A nanobody against Cas2 from Actinomycetes

The binder covers a mostly helical patch of the CRISPR-associated endoribonuclease Cas2 from Actinomycetes, where nonpolar and aromatic side chains lie beside charged and polar ones. It is a nanobody (VHH) of 124 residues. Every structure and every verdict on binding here comes from prediction, and none has been measured.

Target sequence: MWAIVMFDLPVQTKEQRREATAYRHLLKDLGFQMVQLSVYARYSVTSATSLRLASTLSAYLPKGGEVRILRVTDRQWSQGFRFCNGDPSDIEQAPAPLLLF

Starting design: QVQLVESGGSLVQPGGSLRLSCAASGRTSSLKVVGWFRQAPGKEREFVAAILLKTGITNYADSAKGRFTLSRDNTKNTVYLQMNSLKPDDTAVYYCAAALEYLDPVILGNYNYWGQGTQVTVSS

Modelled complex:
Amino acid sequence: MWAIVMFDLPVQTKEQRREATAYRHLLKDLGFQMVQLSVYARYSVTSATSLRLASTLSAYLPKGGEVRILRVTDRQWSQGFRFCNGDPSDIEQAPAPLLLF
Amino acid sequence: QVQLVESGGSLVQPGGSLRLSCAASGRTSSLKVVGWFRQAPGKEREFVAAILLKTGITNYADSAKGRFTLSRDNTKNTVYLQMNSLKPDDTAVYYCAAALEYLDPVILGNYNYWGQGTQVTVSS
């Protein structure tokens, strides 16, 4: 199961930019990887953490920001397409089984 | 093992200010979140504020917004709660708490370690 986090954070002031950077660091600390600017993904073996993840990301969301959380199955993720400059590119892979523990 | 020690609680007049400290010792490198809670006589312990130690992201309860400010000194493993414009309703024992995971900071059960508390009394 993949969790996909998408956000839109204000970045017009220096304080807002600092808060946006801190939120990105929080996502990395939660095990997310950046797949595109403002789009992060994390693989999970179980689906049991969705409400807890949503509560955590909401509690630390910068003022004026918006966050969305979607989940997709391993099949849906693997069947996705990625293009760079119009050319096909590899999609992000689930981590090795040892890393899932 | 982590130990948390609060300090700075005192008697103060309404409108006054206090700065509380929460010093962490032991295996502190695993700590992710420090929160402040308070418990007034006859009431349940309630959330005041929390800070993420790595990034400095904060969350404040409505009763604390605009009056209280969290800060951290990671070199001293200490978190500070600056309390300004104190009111009699702020009278409580203030507790520091620390969590090993990034979880909803308002939930007491998410915290792994608790301090002994420091008394804040606001009265004329």

Residues are numbered sequentially along each chain, not by an antibody scheme. One helical stretch of the target supplies A22, L26, D29 and L30, and another supplies S55, A59 and Y60. In the starting design, the binder's CDR2 lays L52 and I57 against target L26 and Y60, rests T55 and I57 on A22, forms a salt bridge from K54 to D29, and hydrogen-bonds through N59 to the backbone of A59. In CDR3, Y102 lies against target L26, D29 and L30 and hydrogen-bonds to D29, L103 meets R52, D104 hydrogen-bonds to S55, and P105 sits against A59 and Y60.

Each candidate is made from the working design, the best so far, and compared with it. All mutations are in the binder.

1. The candidate changes V to W at position 33 in CDR1 and L to M at position 52 in CDR2, and it ranks lower. Binder V33 only grazes target Y60, while L52 rests against both L26 and Y60. With the new residues, the prediction cannot place the binder reliably. A large indole may crowd the area, or flexible methionine may fit less snugly than leucine, but the two effects cannot be separated. The starting design remains the working design.

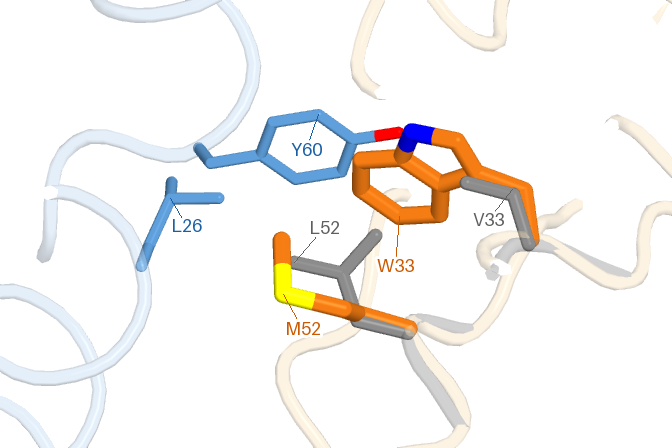
Binder mutations L to M at position 52 and V to W at position 33, laid onto the earlier pose near target L26 and Y60, with old side chains in gray, new ones in orange and target residues in blue. Dashes in these pictures mark polar contacts in a single prediction; the description keeps to bonds found in a majority of the models.

2. Changing K to L at position 54 in CDR2 is computed to be unfavorable. The lysine lies against target D29 and forms a salt bridge with it, and the leucine variant has no dependable pose. Leucine offers a carboxylate neither a positive charge nor a hydrogen bond, so the lost pairing is the likely cause. K54 stays.

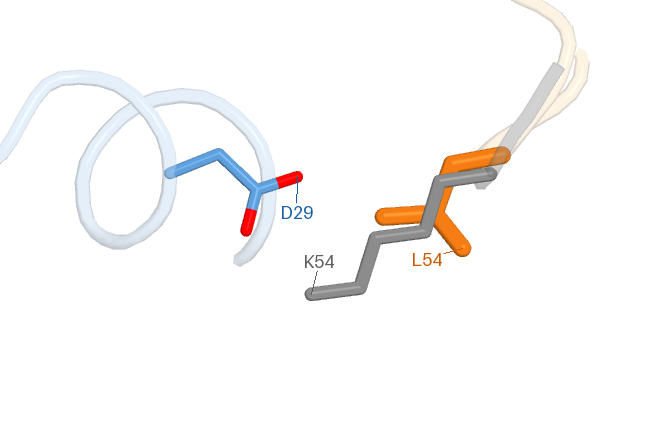
K to L at binder position 54, with target D29.

3. With L to I at position 52 and I to V at position 57, both in CDR2, the candidate ranks lower. The original residues share target L26 and Y60, and I57 also reaches A22. The variant's placement is uncertain. Both mutations preserve nonpolar character, but one moves a branch closer to the backbone and the other removes a carbon, which suggests that shape matters on this patch. Neither is kept.

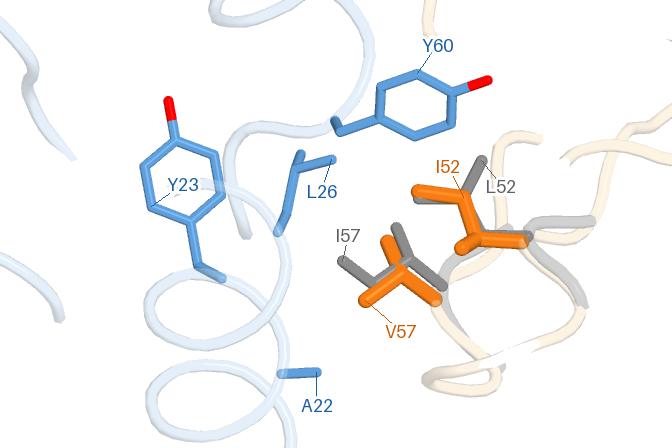
I to V at binder position 57 and L to I at position 52, with target A22, Y23, L26 and Y60.

4. A mutation of V to Q at position 33 in CDR1 leaves the ranking about the same. Where valine brushes target Y60, the longer glutamine makes a hydrogen bond to it. That bond may only repay the cost of taking the amide away from water, so an added contact need not improve a design. The working design keeps V33.

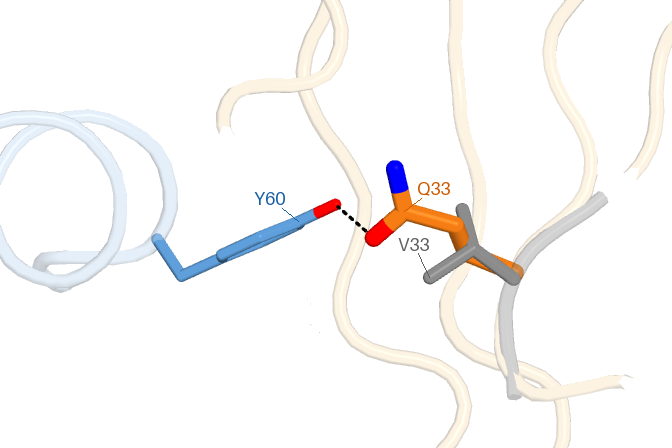
V to Q at binder position 33, with target Y60.

5. The candidate with T to Q at position 55 in CDR2 ranks far higher. Threonine rests on target A22, whereas glutamine extends along H25 and L26 and hydrogen-bonds to D29. Binder Y102 gives up its own hydrogen bond to D29 in the process. Glutamine appears to suit the site because its methylene groups can lie against the helix while its amide reaches the carboxylate. This candidate becomes the working design.

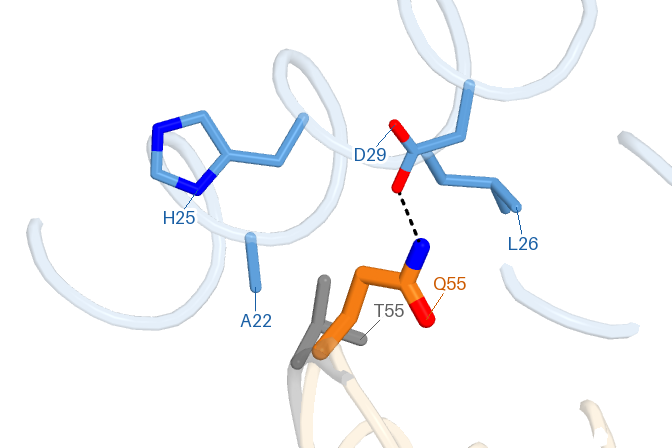
T to Q at binder position 55, with target A22, H25, L26 and D29.

6. Combining Q to V at position 55 in CDR2 with D to P at position 104 in CDR3 is computed to be strongly unfavorable. The binder shifts on the target, and V55 keeps no consistent contact in place of glutamine's hold on H25, L26 and D29. Binder D104 hydrogen-bonds to target S55 and makes a backbone hydrogen bond with T56, but P104 merely skims A59. Proline lacks a backbone NH and restricts the loop, which could contribute, though this pair does not apportion the loss. Both mutations are dropped.

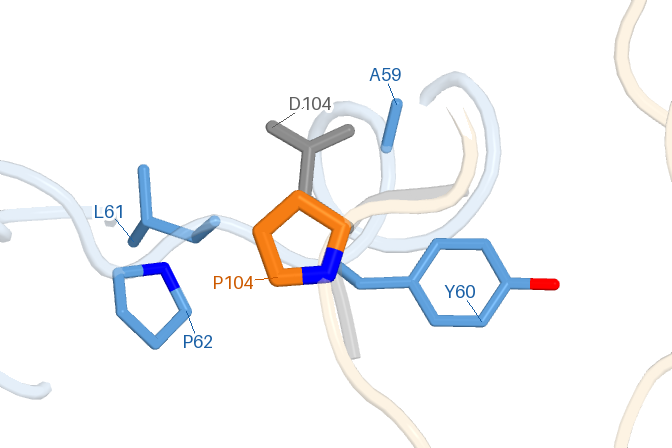
D to P at binder position 104, with the old binder laid onto the new pose beside target A59, Y60, L61 and P62.

7. On its own, Q to V at position 55 in CDR2 ranks far lower. Valine still meets target H25 and L26, but it cannot hydrogen-bond to D29. Elsewhere, binder Y102 regains its bond to D29 and adds a backbone hydrogen bond with T56, and I57 reaches Y23, yet these gains do not compensate. Since threonine also does much worse here, the site seems to want glutamine's reach and polar tip over a short, branched side chain. Q55 stays.

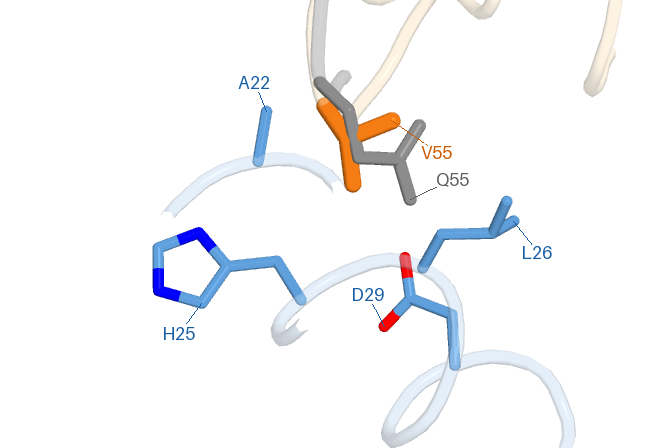
Q to V at binder position 55, with target A22, H25, L26 and D29.

8. The CDR3 mutations Y to F at position 102 and L to V at position 103 together make little difference to the ranking. Phenylalanine keeps the ring against target L26 and L30 and also touches D29. Valine retains a backbone hydrogen bond with Y60 but loses leucine's contact with R52, which now forms a salt bridge with binder E101. The tyrosine hydroxyl looks dispensable in this design, although opposing effects could be cancelling. The working design is unchanged.

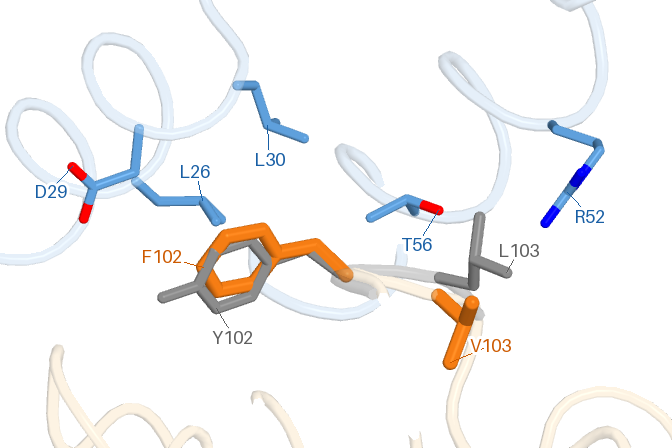
Y to F at binder position 102 and L to V at position 103, with target L26, D29, L30, R52 and T56.

9. This candidate carries I to L at position 57 in CDR2 and D to T at position 104 in CDR3, and it ranks higher. Leucine keeps isoleucine's contacts with target A22, L26 and Y60 and extends to E19 and Y23. Threonine gives up the aspartate's hydrogen bonds and only brushes S55 and T56. Binder Q55 adds contact with A22, N59 settles against Y60, and Y102 gains a backbone hydrogen bond with T56, while L103 loses its hold on R52 and Y60. Leucine, branching farther from the backbone, may fill the space between the helices better, but neither mutation can take sole credit. Both enter the working design.

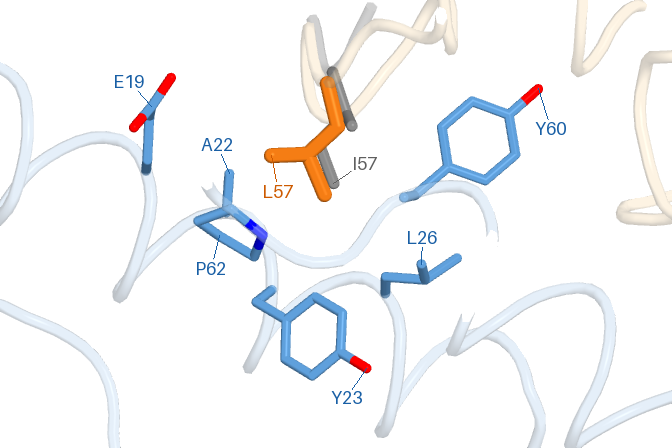
I to L at binder position 57, with target E19, A22, Y23, L26, Y60 and P62.

10. Introducing L to K at position 52 and Q to R at position 55, both in CDR2, sends the candidate far lower in the ranking. No reliable pose remains to replace L52's contacts with target L26 and Y60 or Q55's with A22, H25, L26 and D29. Arginine could in principle pair with D29, but the mutations flank binder K54 with more positive charge and put lysine at a nonpolar contact. Either could be costly, and neither is carried forward.

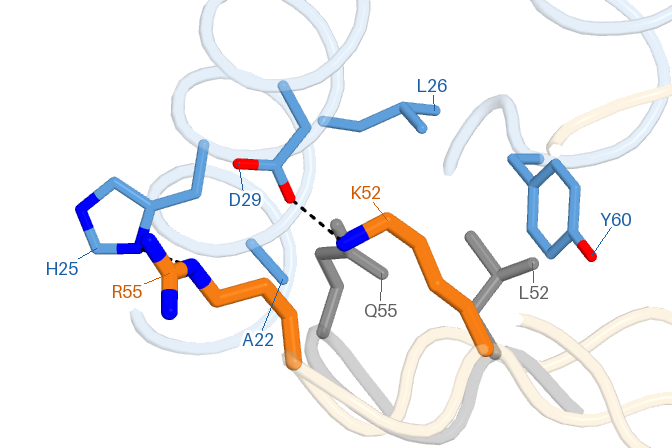
Q to R at binder position 55 and L to K at position 52, with target A22, H25, L26, D29 and Y60.

11. The CDR2 pair L to N at position 57 and T to L at position 58 is computed to be unfavorable. Asparagine hydrogen-bonds to the backbone of target A22 and still touches A22 and Y60, but it loses leucine's contacts with E19, Y23 and L26. Position 58 only grazes A59 and Y60 with either side chain. The reduced coverage at 57 is the more plausible cause, and the working design stands.

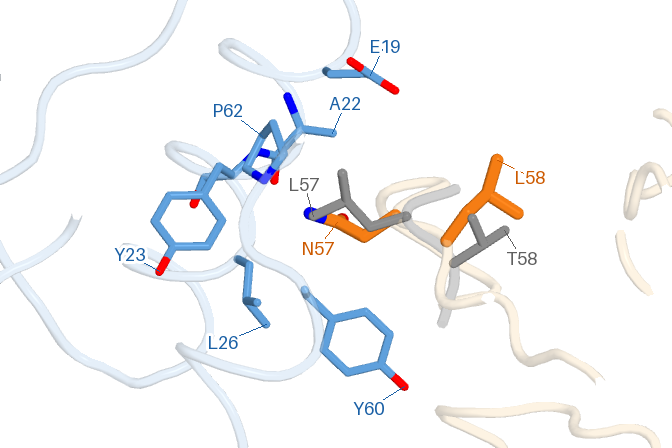
L to N at binder position 57 and T to L at position 58, with target E19, A22, Y23, L26, Y60 and P62.

12. A candidate with L to I at position 52 and L to M at position 57, both in CDR2, ranks far lower. Isoleucine still meets target L26 and Y60. Methionine keeps A22, Y23, L26 and Y60 and trades E19 for P62, while binder Q55 loses contact with H25. These modest changes do not explain so large a drop. Both leucines stay.

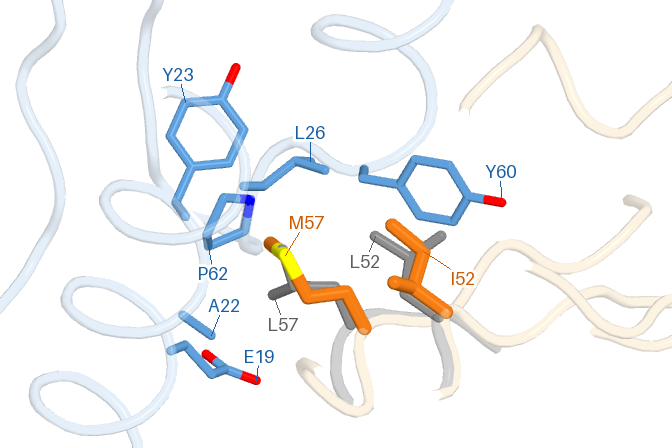
L to M at binder position 57 and L to I at position 52, with target E19, A22, Y23, L26, Y60 and P62.

13. After T to W at position 58 in CDR2, the ranking is essentially level. Threonine skims target A59 and Y60, and tryptophan adds only a faint touch on E19. That such a large ring changes so little suggests the side chain points mostly away from the interface. T58 is retained.

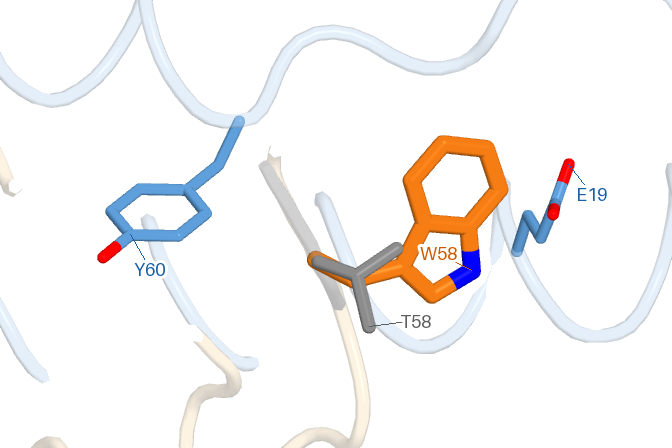
T to W at binder position 58, with target E19 and Y60.

14. The single mutation L to N at position 52 in CDR2 ranks lower. Asparagine stays against target Y60 but loses L26. Nearby, binder L57 loses contact with E19 and N59 no longer rests on Y60. Asparagine is fairly close to leucine in shape but polar, so the result points to a need for a nonpolar side chain spanning L26 and Y60, perhaps one that also steadies its neighbors. L52 stays.

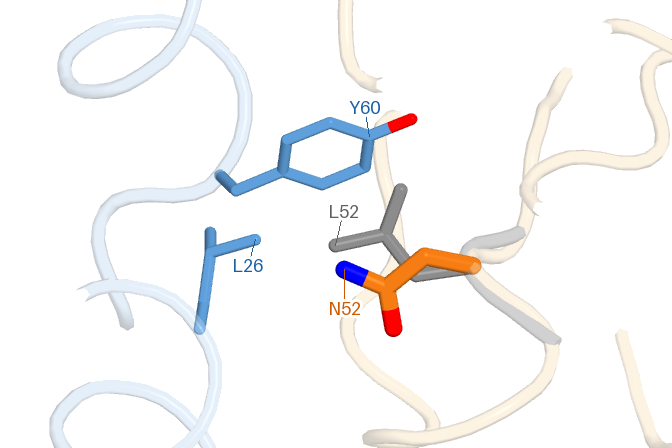
L to N at binder position 52, with target L26 and Y60.

15. Pairing L to E at position 52 with L to Y at position 57 in CDR2 is computed to be very unfavorable. The two leucines jointly cover target L26 and Y60, and without them the model finds no trustworthy arrangement. Glutamate would bring a charge onto nonpolar surface, and tyrosine may be too bulky beside target Y23 and Y60. Their shares of the loss are unknown, and neither is kept.

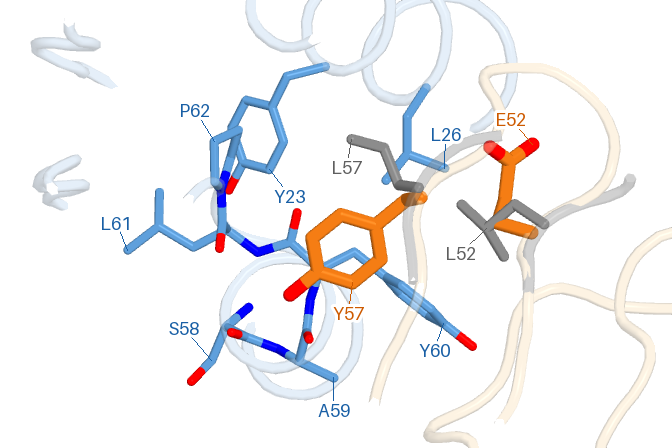
L to Y at binder position 57 and L to E at position 52, laid onto the earlier pose near target Y23, L26, S58, A59, Y60, L61 and P62.

16. With L to F at position 52 and T to L at position 58 in CDR2, the candidate ranks far lower. The prediction no longer settles on a pose. Position 58 has only slight contact with target A59 and Y60 and tolerates tryptophan, so suspicion falls on phenylalanine, whose rigid ring may not fit where leucine meets L26 and Y60. This pair cannot confirm that, and the working design stands.

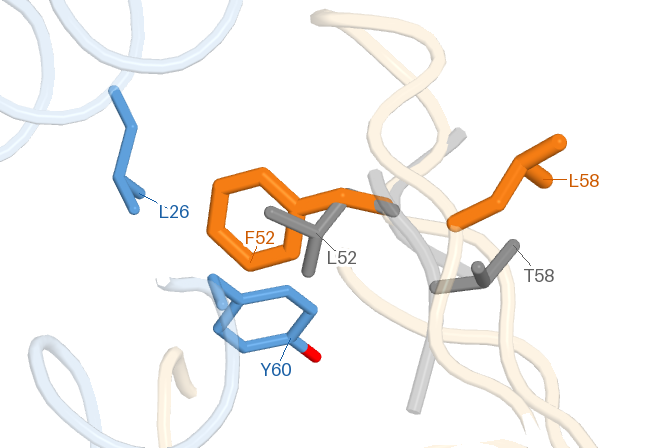
L to F at binder position 52 and T to L at position 58, with target L26 and Y60.

17. Made alone, L to N at position 57 in CDR2 is computed to be strongly unfavorable. Asparagine touches only target A22 and Y60, giving up E19, Y23 and L26, and it lacks the backbone hydrogen bond seen in candidate 11. The mutation is thus enough to cause a loss by itself, probably because a small amide covers this largely nonpolar site poorly. The missing bond may be why the drop is steeper here, but that is uncertain. L57 stays.

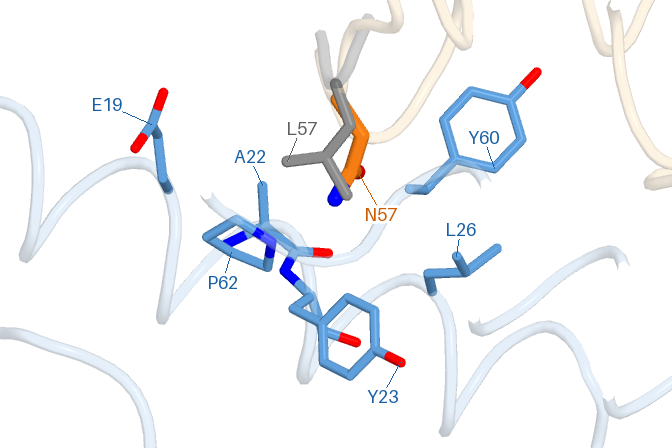
L to N at binder position 57, with target E19, A22, Y23, L26, Y60 and P62.

18. The mutation T to P at position 58 in CDR2 ranks about even with the working design. Proline brushes target A59 and Y60 as threonine does, although neighboring binder L57 loses contact with L26. The result again suggests that position 58 is permissive, with nothing gained by changing it. Threonine is kept.

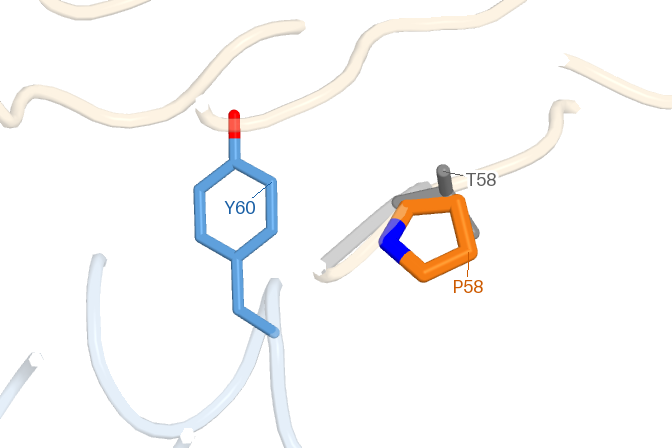
T to P at binder position 58, with target Y60.

19. Changing L to D at position 52 and L to I at position 57 in CDR2 puts the candidate far lower. The leucines' hold on target L26, Y60 and the surrounding helix gives way to an unreliable pose. Isoleucine at 57 is compatible with a defined pose in the starting design, so the likelier culprit is aspartate, a short, charged side chain at a nonpolar contact. Neither mutation is adopted.

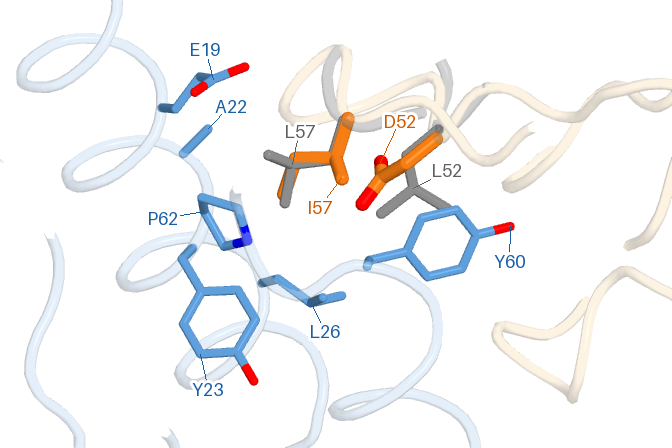
L to I at binder position 57 and L to D at position 52, laid onto the earlier pose near target E19, A22, Y23, L26, Y60 and P62.

The best design overall is candidate 9, which carries T to Q at position 55, I to L at position 57 and D to T at position 104. It ranks far higher than the starting design, and its interface is predicted with confidence.

Final design: QVQLVESGGSLVQPGGSLRLSCAASGRTSSLKVVGWFRQAPGKEREFVAAILLKQGLTNYADSAKGRFTLSRDNTKNTVYLQMNSLKPDDTAVYYCAAALEYLTPVILGNYNYWGQGTQVTVSS

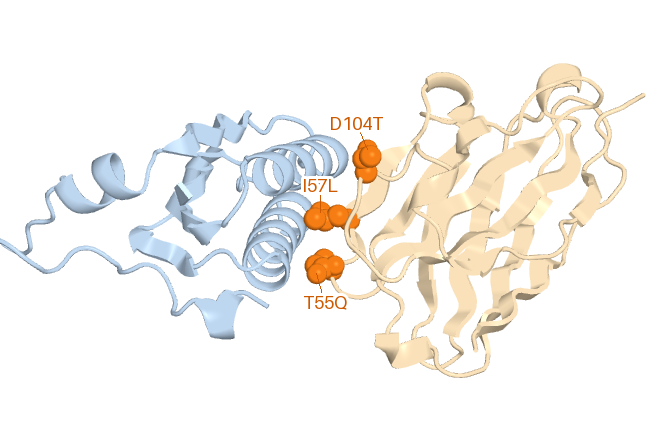
The whole final complex, with the target in pale blue, the binder in pale orange and the side chains that differ from the start as orange spheres.

The predictions favor a binder that covers target L26 and Y60 with closely fitting aliphatic side chains and meets D29 with polar ones. CDR2 carries most of this interface. Leucine is preferred at binder position 52, where every candidate with a replacement ranks lower, though only asparagine is tested alone. Leucine at 57 spreads across target E19, A22, Y23, L26 and Y60, with the caveat that its gain comes together with threonine at 104. At target D29, the predictions favor a salt bridge from lysine at 54 and a hydrogen bond from glutamine at 55, the clearest single improvement.

Around this core, the modelled interface keeps an aromatic ring at binder position 102 against target L26, D29 and L30, along with N59 and P105 at target A59 and Y60, although those last two binder residues are never varied. Glutamine at 33 and tryptophan or proline at 58 are tolerated without computed benefit. The predictions argue against polar or charged residues at 52, asparagine at 57, losing the charge at 54, and short, branched side chains at 55. They also call for caution with bulkier or differently shaped nonpolar residues at 52 and 57, where even conservative pairs of mutations can rank far lower.